Designing a minibinder against YALI0C03443p

The target was YALI0C03443p from Yarrowia.

Target sequence: MHGRLDNFFAERPYLPHLRSHDNSLTQDAKPTGAPFAPPMDLYDNEKQYLIHLSLPGVFPDDLEVETDADLRLITVKGVFRNPYEDMNENLRINERRSGAFERQIKFPKGTVVEEDNISAKLTNGVLEISLKKVEGKEREVRRIKVECC

Starting binder sequence: EYLLFDFAEDVLLEALKSLGYNVDDDKKDYDTYITATTYYEKDEDGKEQKYIAFIVYLYPNDDDDDDDDGYFLFRMVYNEDEKEILYIRLELKQ

In silico complex, binder last:
């Protein structure tokens, strides 16, 4: 048997939020619903992080990509415009979401990204963000020297 | 909000610990990817609330024998205005 995952399941207690009296799913039906989030894929290899975010109909001028290398964080903000809001009383099928969105991605510790080598390109409704890693460089462990008085 | 990412990971680690996983070993090696989605909805009283939906992907880093063992998927919805966790779900993915 390979992998620790069988051990994780074998004799583990149930998570409390998965149980109720007769139906274990009551906590899963929280009133907040599913958040509106543009779908995302992330690829991680030795040279880069590559992110694809589905943003159909989003204009580049409405899109903001921010990075913070120290926090290993990317923030993507934007808006899905609805130019037909004045027709809302005629709306009968509404599977598309509109309005402002914000998604953030935090990367694993121990990776160093070149701050000056980050690109974002919107093509055919897909935002591609590329963050190049620093080759052969690992994140430093900060150790504080204790000085003797 | 950077503190909230660390909080989401800490909640996952506490959930794993409560399930009997050893997460306090300082030699434990894993990678986490965390996404957060911020959104606003009115609660049952009509009050506008700020929610953050976290998804934490935890991949155990192991030698070559364990490369295909899958990952943990953890979802958490947090009400930032009330400082309250509304929902968590932990799944094992292979």
């Amino acid at each position: 048997m390979h992998g620790r995952l069988d051990n994780f399941f074998a004799e583990r207690p149930y998570l409390p939020h998965l149980r109720s009296h007769d139906n274990s799913l009551t906590q899963d039906a929280k009133p907040t619903g599913a958040p509106f989030a543009p779908p995302m894929d992330l690829y991680d290899n030795e040279k880069q992080y590559l992110i694809h975010l589905s943003l159909p109909g989003v204009f580049p001028d409405d899109l903001e990509v921010e990075t913070d290398a120290d926090l290993r964080l990317i923030t993507v903000k934007g808006v899905f415009r609805n130019p037909y809001e004045d027709m809302n009383e005629n709306l009968r099928i509404n599977e598309r979401r509109s309005g402002a969105f914000e998604r953030q991605i935090k990367f694993p510790k121990g990776t160093v990204v070149e701050e000056d080598n980050i690109s974002a390109k919107l093509t055919n409704g897909v935002l591609e963000i590329s963050l190049k890693k620093v080759e052969g460089k690992e994140r430093e462990v900060r150790r504080i020297k204790v000085e003797c008085c | 909000e950077y503190l909230l990412f660390d909080f989401a990971e800490d909640v996952l680690l506490e959930a794993l610990k409560s399930l009997g996983y050893n997460v306090d070993d300082d030699k434990k090696d894993y990678d986490t990817y965390i996404t957060a989605t911020t959104y606003y909805e009115k609660d049952e009283d009509g009050k506008e609330q700020k929610y953050i939906a976290f998804i934490v992907y935890l991949y155990p880093n192991d030698d070559d024998d364990d490369d295909d063992d899958g990952y943990f998927l953890f979802r958490m919805v947090y009400n930032e205005d009330e400082k309250e966790i509304l929902y968590i779900r932990l799944e094992l993915k292979q």

No experiment stands behind the structures or binding outcomes described here; both are predictions.

1. Predicted effect on affinity, Y2K+L19I+Y21V+Y51H: detrimental. Binder Y2 had rested on target L71 and binder Y21 on target R12, and neither replacement kept a steady contact. Binder L19 had packed against target L15, whereas isoleucine only grazed target L18. Position 51 had no steady contact in either form. Lost packing was a plausible cause, and the starting design remained the baseline.

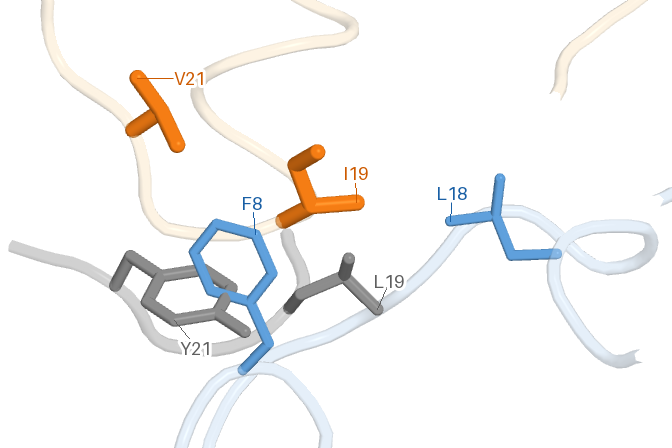
L19I and Y21V near target F8 and L18, with the old binder laid onto the new pose; old side chains are gray, new ones orange and target residues blue. Each close-up shows one of several predicted models, with close polar atoms joined by dashes; the text counts only contacts that most of the models share.

2. Predicted consequence of T37A+Y87F: preserved binding. In the binder's first strand, T37 had packed on target A37 and hydrogen-bonded to target R103. Alanine lost that bond but packed on R103, and binder A36 gained a backbone hydrogen bond to the same arginine. Binder position 87 traded packing on target K30 for a backbone hydrogen bond to target Q27. Gains and losses may have cancelled, and the baseline was unchanged.

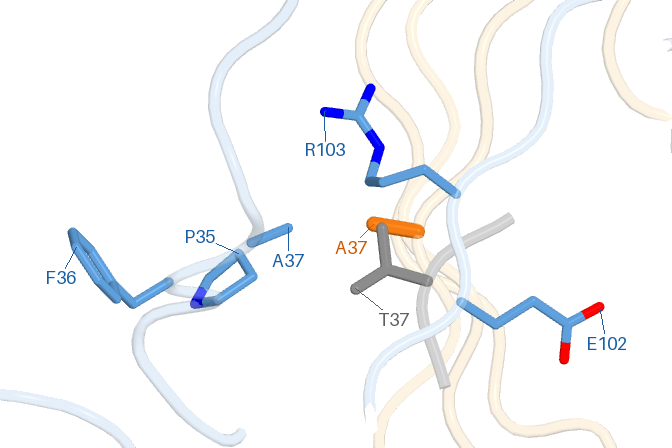
T37A beside target P35, F36, A37, E102 and R103.

3. Y33F+T37D probably improved binding, according to the prediction. Binder Y33 had packed on target L42, D44 and P108, with a hydrogen bond to D44. Phenylalanine gave up that bond but reached target Y49 and F107 while keeping L42 and P108, a largely nonpolar patch suited to a plain aromatic ring. Binder D37 packed on target A37 and R103 and formed a salt bridge with target R97, while binder D6 gained one with target K106. Either substitution could have supplied the gain, and both entered the baseline.

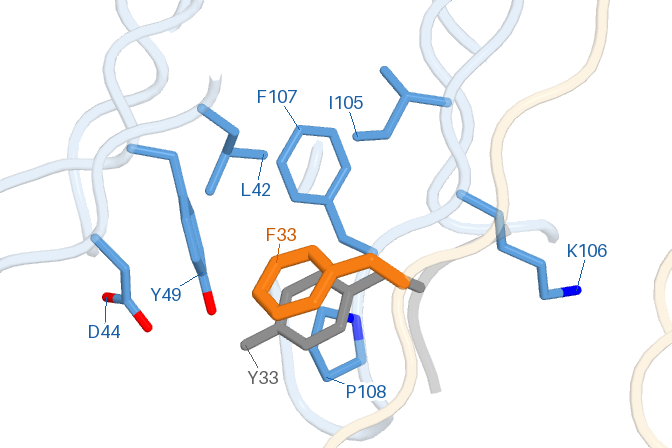
Y33F among target L42, D44, Y49, I105, K106, F107 and P108.

4. Expected effect on affinity, F7P+L19F+K83V+E91N: strongly detrimental. Of these binder positions, only E91 had even brushed the target, at N23, and none of the new residues made a steady contact. Direct contacts therefore explained little. Proline lacks a backbone amide hydrogen and may have disturbed the binder's first helix at position 7. The baseline stayed as it was.

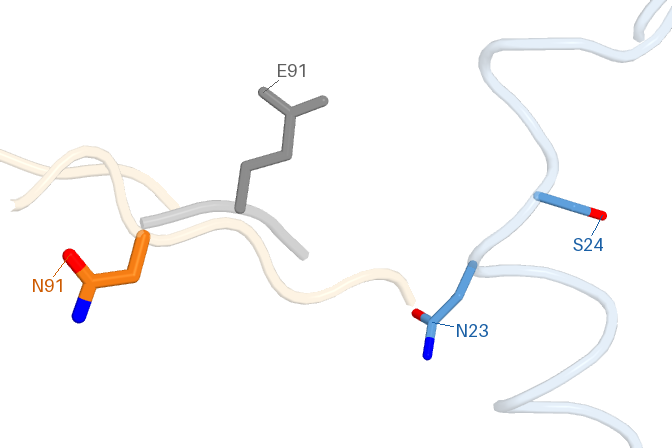
E91N near target N23 and S24.

5. Computed consequence of E9K+L86A: weakened binding. Neither binder position had held a steady contact, and the new A86 merely grazed target A29. However, the salt bridge from binder D6 to target K106 disappeared. A lysine one helical turn from D6 may have competed for it or made the region less welcoming to K106. Neither substitution was kept.

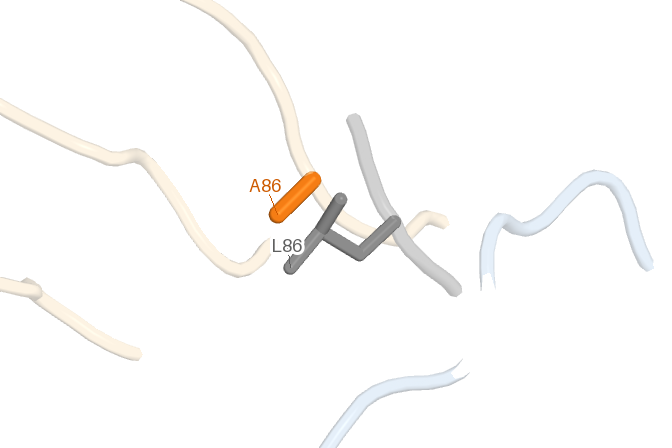
L86A, with no target residue close enough to be drawn.

6. S18E+I34V+T35I+I88K probably improved binding in the model. Binder T35 had packed only on target I105, whereas isoleucine also reached target M40 and R103. A larger nonpolar side chain plausibly suited the methionine, the isoleucine and the arginine's hydrocarbon stem. Binder V34 kept the backbone hydrogen bond to target K106 but lost the packing I34 had made there, and binder D37 moved its salt bridge from target R97 to R103. Binder E18 and K88 made no steady contacts. T35I offered the clearest explanation, although it was not tested alone, and all four were carried forward.

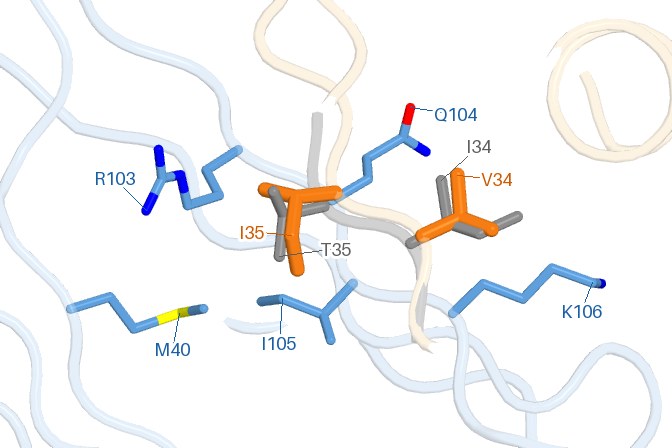
T35I and I34V alongside target M40, R103, Q104, I105 and K106.

7. Modelled effect on affinity, D37E+A53V: strongly detrimental. The longer glutamate formed salt bridges with both target R97 and R103, where aspartate had paired only with R103. In the binder's second strand, position 53 moved from target G33 and A34 to F36. Meanwhile, binder T38 lost its packing on target E102, and binder Y39 lost target A34. The added bulk may have pushed the neighboring strand residues out of place, and the baseline was retained.

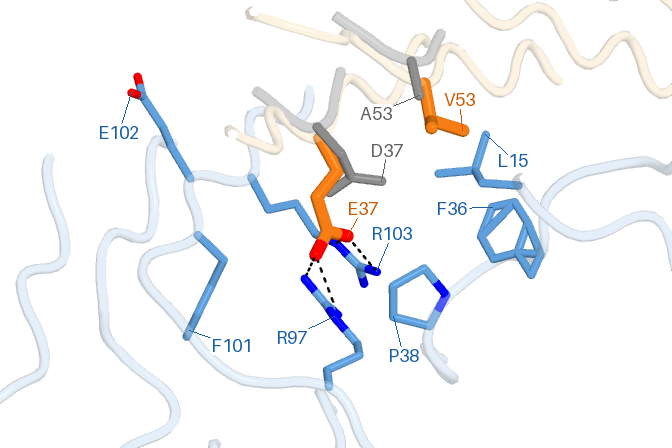
D37E and A53V with target L15, F36, P38, R97, F101, E102 and R103.

8. Predicted consequence of V34I+A36V: greatly weakened binding. Binder positions 34 and 36 kept their backbone hydrogen bonds to target K106 and Q104, respectively, but binder T38 and Y39 again lost their packing on target E102 and A34. Isoleucine at 34 had been present in earlier baselines, which cast more suspicion on crowding by valine at 36, without proving it. The pair was dropped.

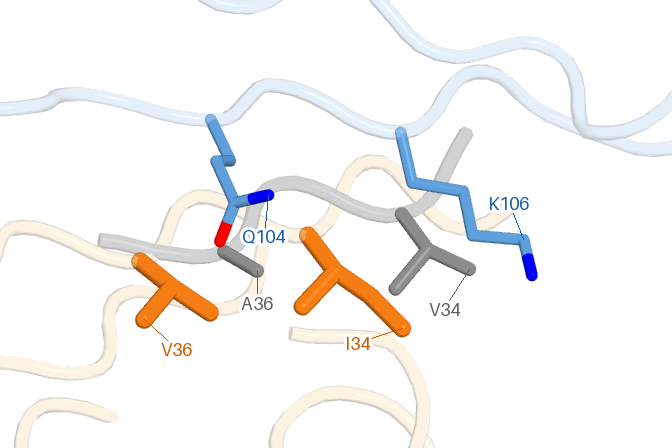
V34I and A36V opposite target Q104 and K106.

9. T32V+T38I was predicted to make little or no difference to binding. Binder position 32 only skimmed target K106, F107 and P108 with either residue. Binder I38 kept the threonine's backbone hydrogen bond and packing with target E102, and added packing on target Q104. Both sites apparently tolerated a nonpolar, beta-branched replacement, but the baseline kept its threonines.

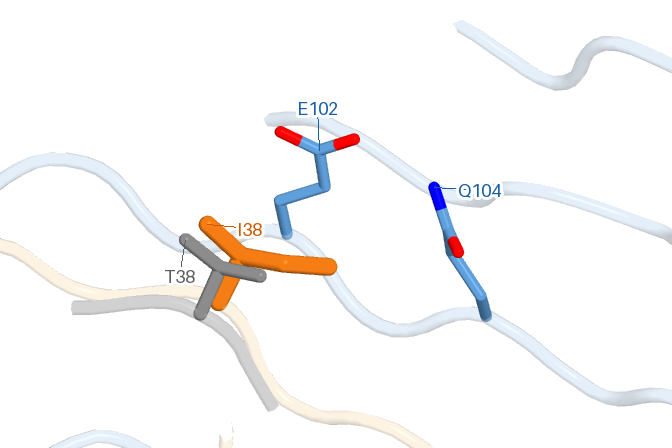
T38I beside target E102 and Q104.

10. Effect on affinity, E1S+V77I: none expected. The binder's first residue had no steady contact before or after. In its third strand, V77 had packed on target P31, T32 and G33, whereas isoleucine only brushed target L15 and G33. Loosening this loop contact seemed to cost little, and the baseline stood.

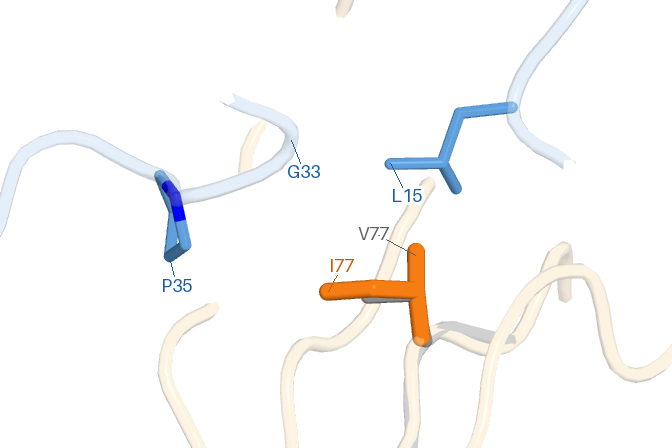
V77I near target L15, G33 and P35, with the old binder laid onto the new pose.

11. Modelled consequence of F5Y+T32W+V34Q+T38R: greatly weakened binding. The variant could not be placed reliably on the target, so its contacts were unknown. In the baseline, binder F5 had packed on target L73, Q104 and K106, while binder T32, V34 and T38 lay along the strand paired with the target. Every replacement was larger, and together they may have obstructed that pairing. None was carried forward.

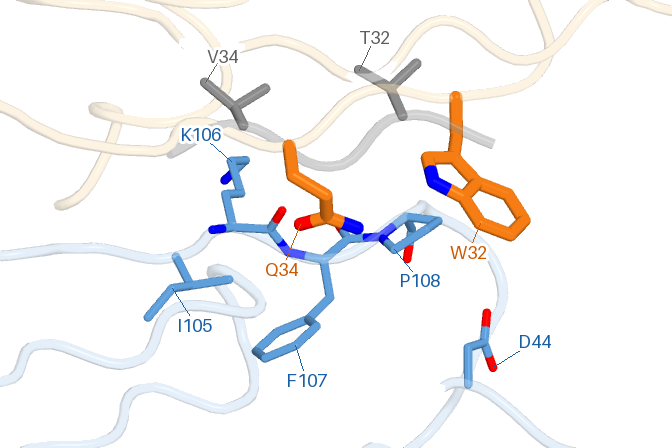
T32W and V34Q near target D44, I105, K106, F107 and P108, with the variant laid onto the earlier design's pose.

12. F5L+I55T probably improved binding, as modelled. Leucine in the binder's first helix packed on the same target residues as phenylalanine had: L73, Q104 and K106. Binder position 55 lost a glancing contact with target R103, and binder Y2 left target L71 as the pose shifted. These contacts did not explain the gain, although the smaller, more flexible leucine may have fitted better. Both substitutions joined the baseline.

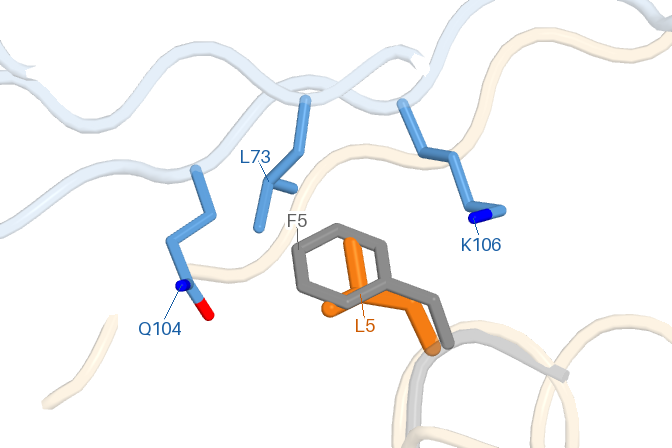
F5L against target L73, Q104 and K106, with the old binder laid onto the new pose.

13. Computed effect on affinity, E1D+Y2F+L5F+A15L: detrimental. Binder F2 gained packing on target L71, which the shortened residue 1 no longer brushed, and binder position 15 remained without a steady contact. Phenylalanine at binder position 5 met the same partners as leucine, while binder F33 lost its packing on target D44. The result agreed with a preference for leucine at 5 but did not isolate it. The baseline was unchanged.

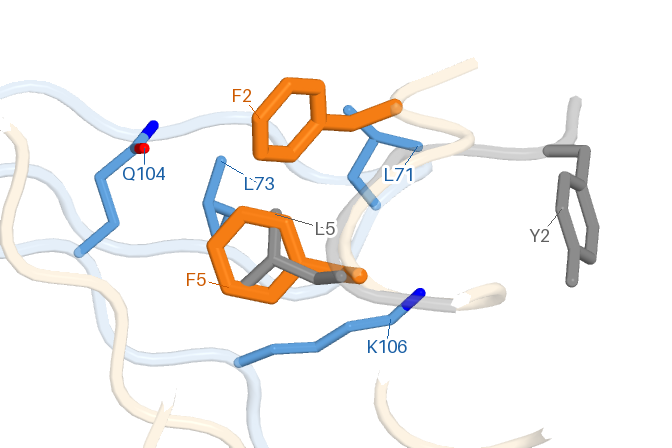
L5F and Y2F near target L71, L73, Q104 and K106, with the old binder laid onto the new pose.

14. Expected consequence of Y2R+F33I+K88W+L90N: greatly weakened binding. Binder F33 had covered target L42, D44, Y49, F107 and P108, but isoleucine reached only L42 and P108. Binder L5 also lost target Q104 and K106. New packing appeared from binder R2 to target L71 and from binder W88 to target R12, P13 and L15, while position 90 still had no steady contact. These peripheral gains apparently could not make up for losing the ring at 33, though other causes remained possible. The variant was set aside.

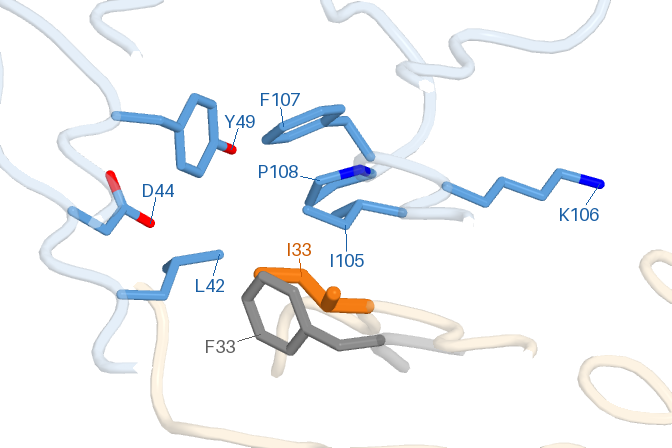
F33I among target L42, D44, Y49, I105, K106, F107 and P108.

15. D10E+E41V probably made no difference to binding, by prediction. Binder position 10 had no steady contact with either acid. At binder position 41, glutamate had grazed target T32 and G33, and valine grazed only G33. Little contact was at stake, and the baseline stayed.

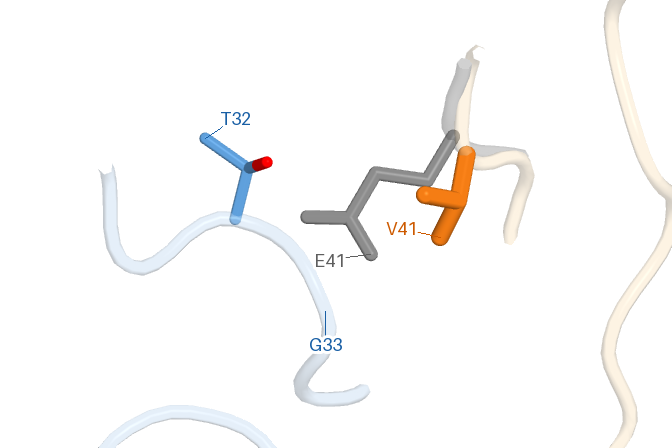
E41V near target T32 and G33, with the old binder laid onto the new pose.

16. Predicted effect on affinity, E18R+D37E: strongly detrimental. Binder position 18 made no steady contact with either charge. Binder E37 again bridged target R97 and R103, and packed on target P38 instead of A37. At the same time, binder L5 lost packing on target K106, binder F33 on target D44, and binder I35 on target R103. Both variants containing D37E had fared much worse, with different accompanying substitutions, suggesting that its extra methylene disturbed the surrounding fit. Neither substitution was adopted.

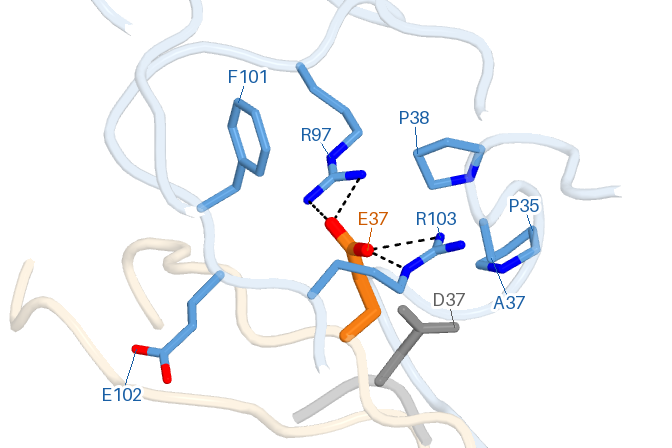
D37E among target P35, A37, P38, R97, F101, E102 and R103.

The best design was that of round 12, carrying F5L+S18E+Y33F+I34V+T35I+T37D+I55T+I88K. Its interface was modelled with confidence, and it was predicted to bind far better than the starting design.

Final binder sequence: EYLLLDFAEDVLLEALKELGYNVDDDKKDYDTFVIADTYYEKDEDGKEQKYIAFTVYLYPNDDDDDDDDGYFLFRMVYNEDEKEILYKRLELKQ

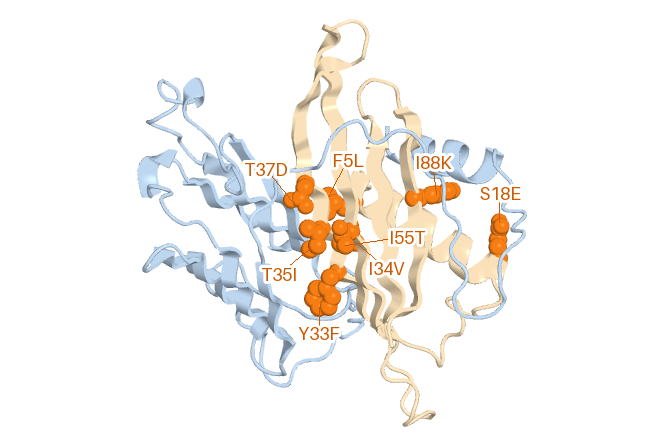
The whole final complex, with the target pale blue, the binder pale orange and side chains that differ from the start shown as orange spheres.

The predictions favored a binder strand paired with the target's strand, through backbone hydrogen bonds from binder V34, A36 and T38 to target K106, Q104 and E102. Along that binder strand they favored an aromatic ring at 33 for target L42, Y49, F107 and P108, a nonpolar isoleucine at 35 for target M40 and I105, and a short acid at 37 for target R103. From the binder's helix, leucine at 5 covered target L73, Q104 and K106, and D6 paired with K106. Binder Y39 and A53 rested against target P35.

The predictions argued against glutamate at binder position 37, losing the ring at 33, proline in the first helix, and added bulk at 34, 36 or 53. Because substitutions always came in groups, these preferences remained inferences. Extra salt bridges or peripheral contacts brought no predicted benefit when the central packing loosened.